Q: The target is the pyocin activator protein PrtN from Alphaproteobacteria: MGTQETSDTLWMLMARYRGAATIPLETVCQDHFGGMLVKVFLRKHADGEINLPVIRMTESQKAPRYVHVSDLARYIDKRHREAEKEAR

The starting binder is a nanobody, numbered sequentially like the target: QVQLQESGGGLVQAGGSLRLSCAKSGRTFSTNSMGWFRQAPGKEREFVAAINWIRGSTNYADSVKGRFTILRDKGMNTAYLQMNSLEPEDTAVYYCAAVVRPPYSPRELVFWGQGTQVTVSS

Folding the sequences together gives this model.
Amino acid sequence: MGTQETSDTLWMLMARYRGAATIPLETVCQDHFGGMLVKVFLRKHADGEINLPVIRMTESQKAPRYVHVSDLARYIDKRHREAEKEAR
Amino acid sequence: QVQLQESGGGLVQAGGSLRLSCAKSGRTFSTNSMGWFRQAPGKEREFVAAINWIRGSTNYADSVKGRFTILRDKGMNTAYLQMNSLEPEDTAVYYCAAVVRPPYSPRELVFWGQGTQVTVSS
């Protein structure tokens, strides 16, 4: 049950993002966080409110930030499971 | 060390058929699903089809519905893409993908084949 559900989410994300392994953070914020500003997302991430790994491809503070599609799929499914528990 | 062995590509005339195969071998990670993407020259990679490994449920891109069928053989650890009524627009490199879960990991991994060329001439 759980592993098959995560796999389905991953295929949907890969289809939406044309098979890309990583998605720009701004795009993730727009598509999955209601248009949250990236700086707001990063503050919440630093505070531990959002447990979604963020990737910088280089060491630079100005480097673009990305989210790996597998991590996004897992995050979405985790939030779904939490919502199911609360709706009981 | 998951390896995907792709086969079945080639040259075919419009209206023809091809069957792609993708065999998964190597580490014994659980297969969650398998599928195909394709990429034509100068275009973005696009989703073609996927199959859930346990339930057998399928998903298709609108552009291939009714013409392509994805199948799996769990015993052979192999997915097949039956491509019928091929059109020149189907010309692309077709990439197999497998979604697996390593033991003791909450994360799924995606492995990609190296691609096989499908060319549909008019």

Where is the site?

A: It spans the target's helical residues S7, D8, L10, W11, M12, M14, A15, S70 and R74, and loop residues M1, T6, R18 and G19. All structures and binding effects here are computed, not measured.

Q: The first trial makes S33G in CDR1, I54S in CDR2 and E108L in CDR3. The starting nanobody has no reliable pose to show old contacts. Is the predicted binder better or worse?

A: Better, and it becomes the working design. L108 packs against target T6, S7 and L10, and its backbone hydrogen-bonds to target S70. S54 hydrogen-bonds to target Q4, while G33 grazes target S7 and W11. Leucine may suit that partly nonpolar patch better than glutamate, though no mutation is isolated.

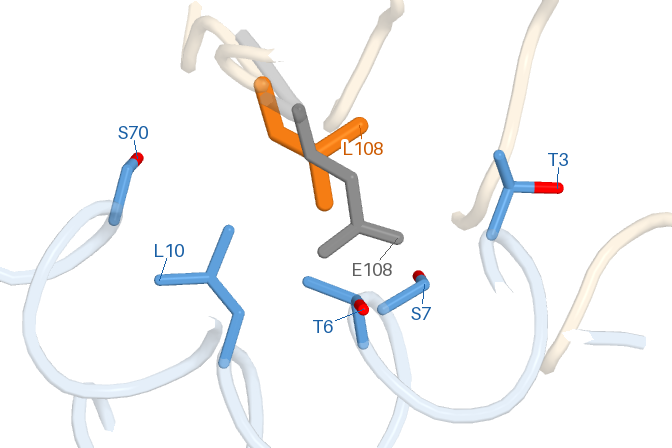
E108L beside target T6, S7, L10 and S70, with the old side chain gray, the new orange and the target blue. Throughout, dashed lines are the polar contacts of just the one model drawn; the text goes by what most predictions agree on, which may be fewer bonds.

Q: Next come N32Y, G33D and A97P. N32 hydrogen-bonds to target T3's backbone, G33 skims target W11, and A97 packs on it. Is the model stickier?

A: No, far less sticky, with no dependable pose. Aspartate may be unwelcome beside the tryptophan, or proline may distort the base of CDR3.

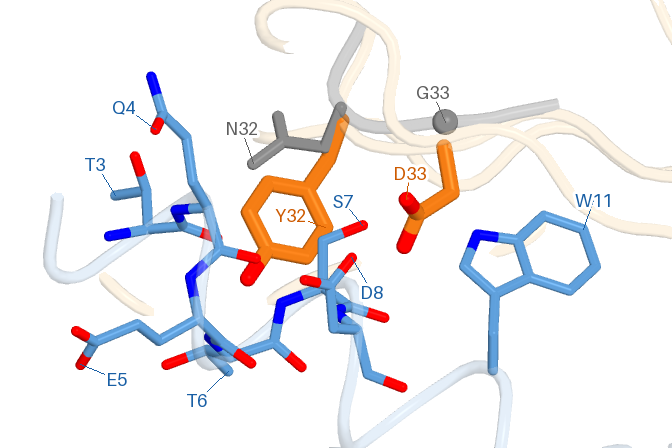
N32Y and G33D overlaid on the earlier pose, near target T3, S7, D8 and W11.

Q: G33W and G35V replace CDR1 glycines that lightly touch target W11. Does predicted binding survive intact?

A: No, it weakens sharply and the pose becomes uncertain. The glycines probably leave room for that tryptophan's ring.

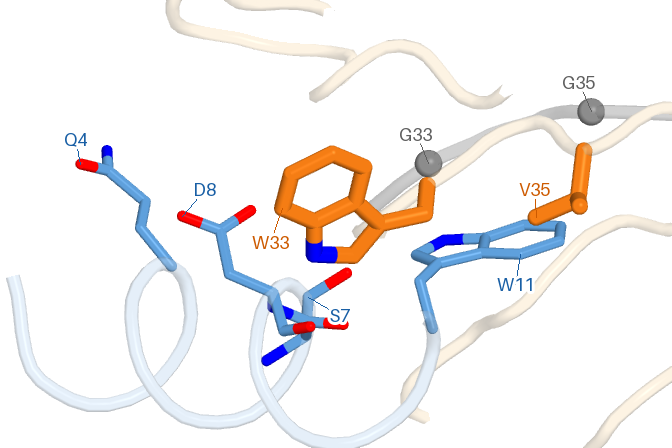
G33W and G35V overlaid on the earlier pose, near target S7 and W11.

Q: Take G33Y, A50I and S57K. G33 and A50 border target W11; S57 has no lasting contact. Up, down or flat for computed binding?

A: Far down, with no convincing pose. A ring at binder position 33 may crowd the tryptophan, but the other mutations could contribute.

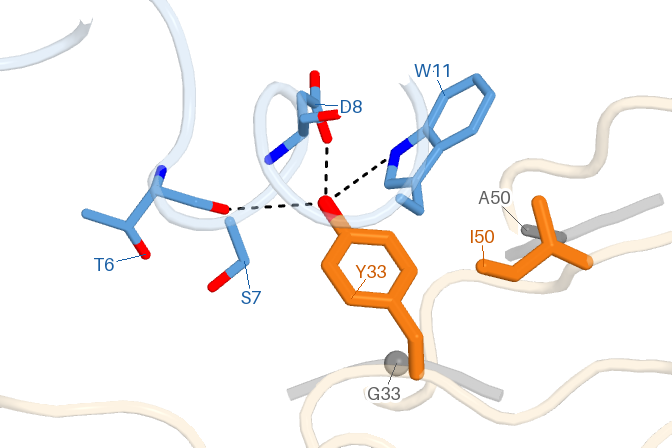
G33Y and A50I near target S7, D8 and W11.

Q: G35H alters a glycine grazing target W11, and S57V a serine without steady contact. Better or worse in the prediction?

A: Much worse, and no pose is trustworthy. Crowding at binder position 35 is again plausible.

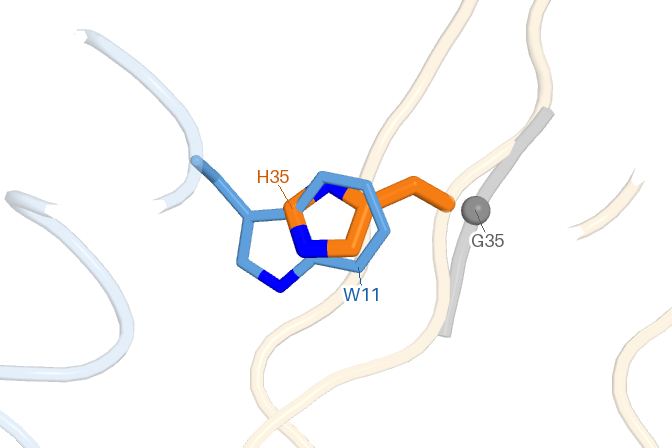
G35H overlaid on the earlier pose, beside target W11.

Q: With G33S and N59R, the old residues just brush target W11 and M12, respectively. Is the nanobody predicted to be stickier?

A: No, about equally sticky, so neither is kept. S33 hydrogen-bonds to target W11 and R59 packs on target M12, but binder N52 and R55 lose their polar links to target D8. Gains may offset losses, and serine seems small enough for position 33.

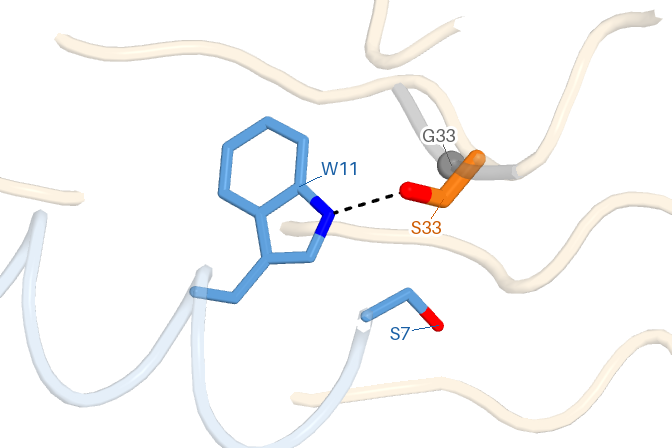
G33S beside target S7 and W11.

Q: Consider A50I and R55H. A50 packs on target W11; R55 lies against target Q4 and forms a salt bridge with target D8. Does modelled binding survive?

A: Yes, intact, though the working design stays unchanged. I50 still packs on the tryptophan, and H55 only grazes target Q4. Position 50 can apparently take isoleucine, and the salt bridge looks dispensable.

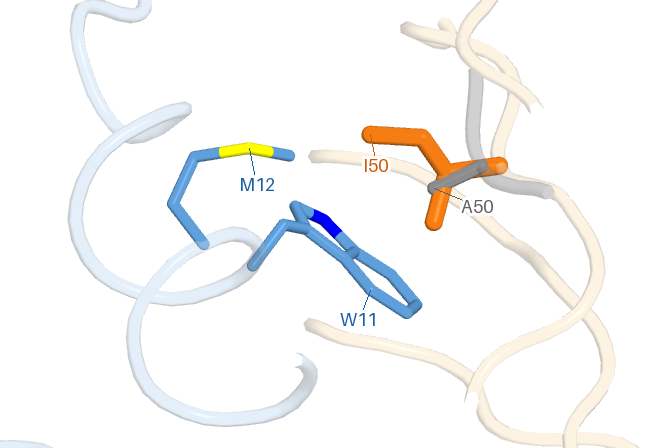
A50I beside target W11 and M12.

Q: S54F and N59M change a hydrogen-bond partner of target Q4 and a faint contact with target M12. Does predicted binding go up, down or stay flat?

A: Up, and both join the working design. F54 makes no stable contact, while M59 packs on target W11 and M12. Flexible, nonpolar methionine plausibly suits those hydrophobic neighbors, although the mutations are not separated.

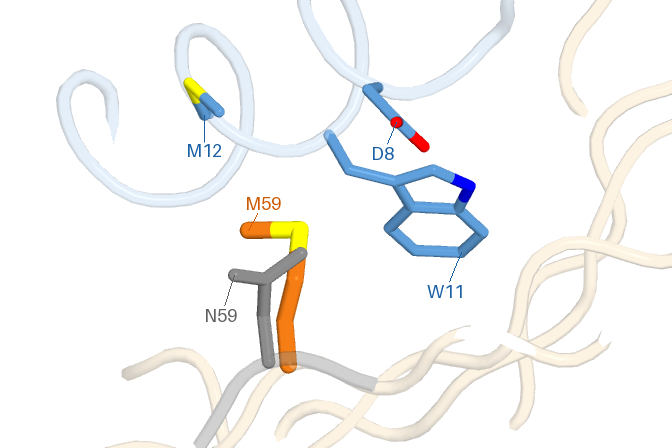
N59M beside target D8, W11 and M12.

Q: Now A50G and R107F. A50 rests on target W11, and R107, in CDR3, forms a salt bridge with target D71 near the like-charged target R74. Is the modelled binder better or worse?

A: Far worse. F107 packs on target R74 but loses the salt bridge, and G50 hardly reaches the tryptophan. Either loss could matter.

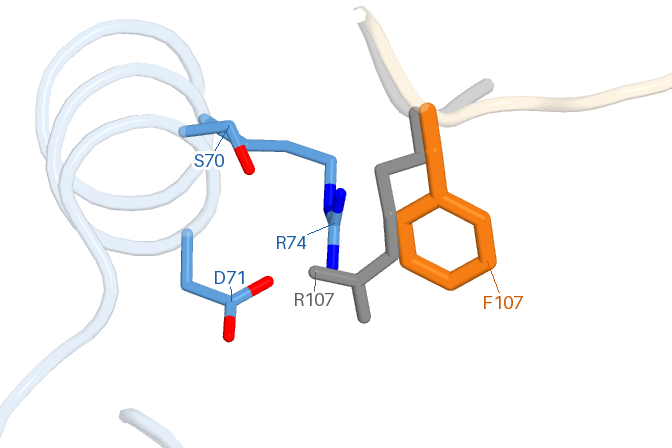
R107F near target S70, D71 and R74.

Q: In M34Y, A97R and V99F, M34 skims target W11, A97 packs on it, and V99 on both it and target L10. Any stickier by prediction?

A: No, much less, without a credible pose. These larger side chains probably overfill the space around the tryptophan.

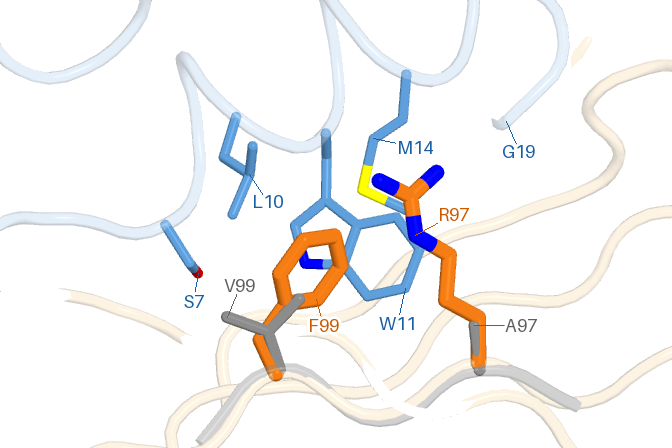
V99F and A97R overlaid on the earlier pose, near target L10, W11 and M14.

Q: G35V and R107D replace the glycine by target W11 and the arginine paired with target D71. Does computed binding hold?

A: No, it weakens greatly and the pose is unresolved. D107 would face another negative charge, while valine may crowd the tryptophan.

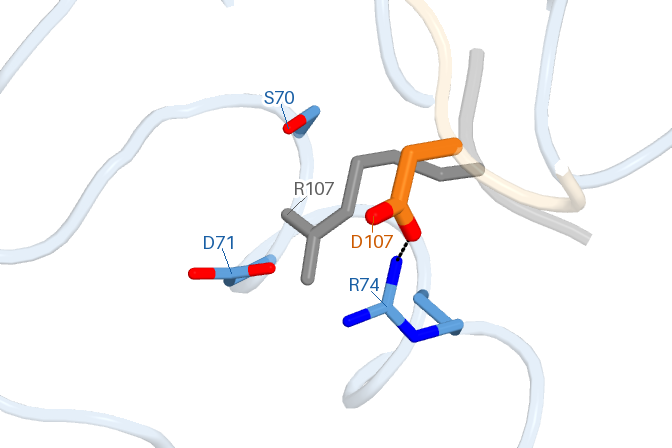
R107D near target S70, D71 and R74.

Q: For G35S and S57R, the old residues lightly touch target W11 and D8, respectively. Up, down or flat in the model?

A: Steeply down. S35 packs on target W11 and R57 forms a salt bridge with target D8, but binder F37 and A97 lose their packing on the tryptophan. Even serine may be too large at 35, though R57 could share the blame.

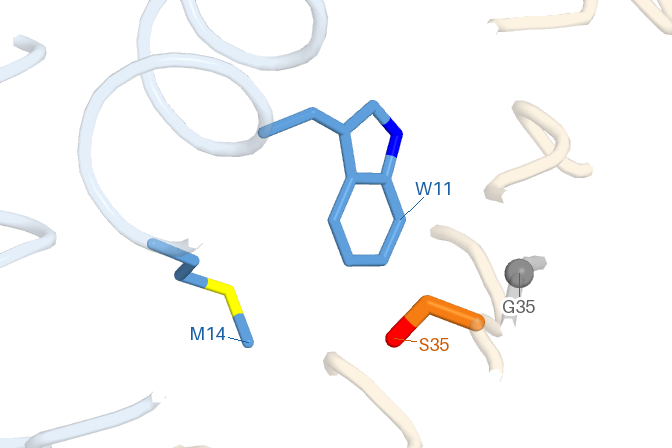
G35S beside target W11 and M14.

Q: V99I and L108Q both lie in CDR3. V99 packs on target L10 and W11, and L108 on target T6, S7 and L10. Should we expect a better or worse binder?

A: A better one is predicted, and both enter the working design. I99 retains valine's partners. Q108 keeps its packing on target T6 and L10 and the backbone bond to target S70, adding a hydrogen bond to target T6's backbone. That uncharged polar tip may help, as may isoleucine's extra carbon.

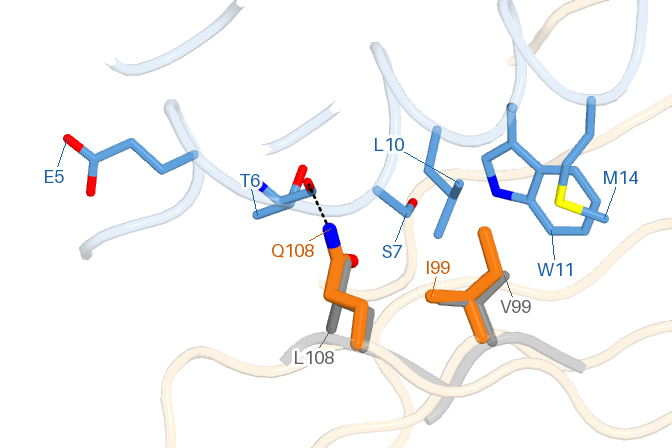
L108Q and V99I near target T6, L10 and W11.

Q: Next are I99L, Q108Y and V110S. I99 lies against target L10 and W11, Q108 bonds to target T6's backbone, and V110 packs on target M14. Is the predicted complex stickier?

A: No, far less sticky. L99 also reaches target M14 and Y108 bonds to target T3's backbone instead, but S110 scarcely touches the methionine, and binder A97 loses target W11. Weaker nonpolar packing may be responsible.

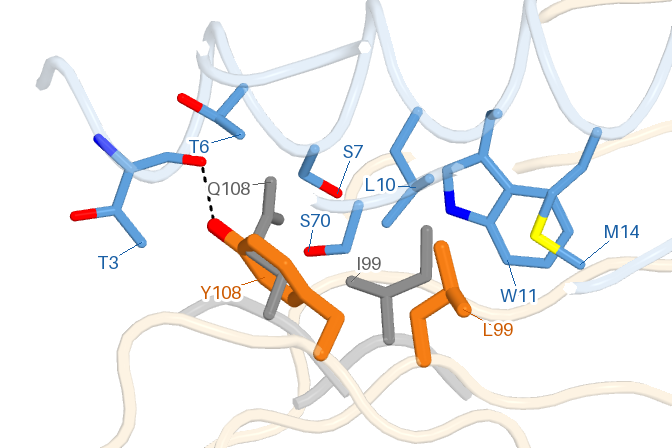
Q108Y and I99L near target T3, T6, L10, W11 and M14.

Q: A50V, S57G and P106S alter a residue packed on target W11 and ones brushing target D8 and R74, respectively. Does predicted binding come through intact?

A: No, it weakens. V50 keeps its packing, G57 loses contact and S106 still brushes target R74. Elsewhere, binder M59 leaves the tryptophan and binder N32 loses its backbone bond to target S7. With isoleucine tolerated at 50, looser loops seem likelier than crowding.

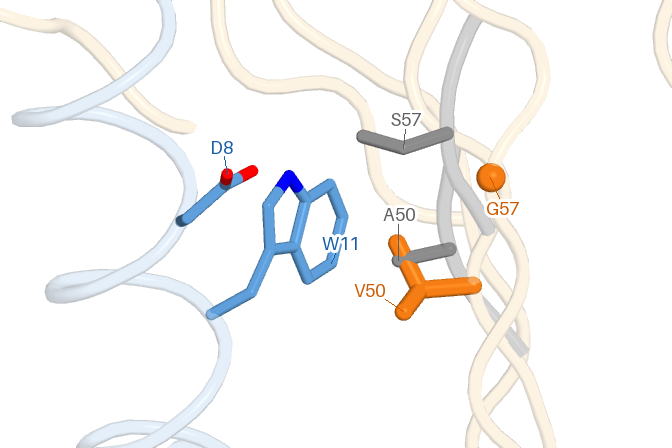
A50V and S57G near target D8 and W11.

Q: Take R55W, Q108F and V110A. R55 now only grazes target D8, Q108 bonds to target T6's backbone, and V110 covers target M14. Is modelled binding up, down or flat?

A: Far down. W55 packs on target Q4, and F108 on target T3, T6, S7 and L10, without glutamine's side-chain hydrogen bond. A110 hardly meets target M14. Again, a ring at 108 accompanies a smaller residue at 110, so either could be the cause.

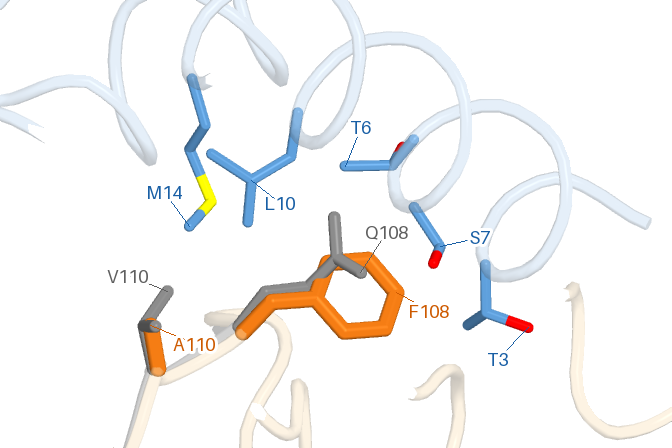
Q108F and V110A near target T6, L10 and M14.

Q: Which design is best overall?

A: The one carrying S33G, I54F, N59M, V99I and E108Q relative to the start. It is predicted to bind far better, with moderate confidence in its interface: QVQLQESGGGLVQAGGSLRLSCAKSGRTFSTNGMGWFRQAPGKEREFVAAINWFRGSTMYADSVKGRFTILRDKGMNTAYLQMNSLEPEDTAVYYCAAIVRPPYSPRQLVFWGQGTQVTVSS

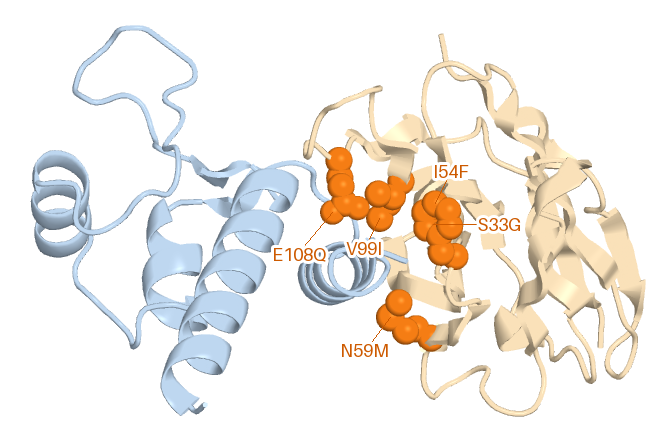
The final complex, target pale blue and binder pale orange, with side chains changed from the start as orange spheres.

Q: What does this target want from a binder?

A: The predictions favor a nonpolar cradle for target W11, made by binder A50, M59, A97 and I99, with glycine or serine at 33 and glycine at 35 leaving room. Binder V110 and framework F37, F47 and W112 cover the hydrophobic patch at target M14 and A15.

Around that core, they favor polar partners: binder Q108 for target T6 and S70, N32 for target S7, N52 for target D8, and E44 for target R18. Arginine also seems worth keeping at binder 107, near target D71.

The predictions disfavor bulk at binder positions 33 and 35, proline or arginine at 97, rings at 99 or 108, and shrinking 110. Each was tried only alongside other mutations, so these cautions remain inferences.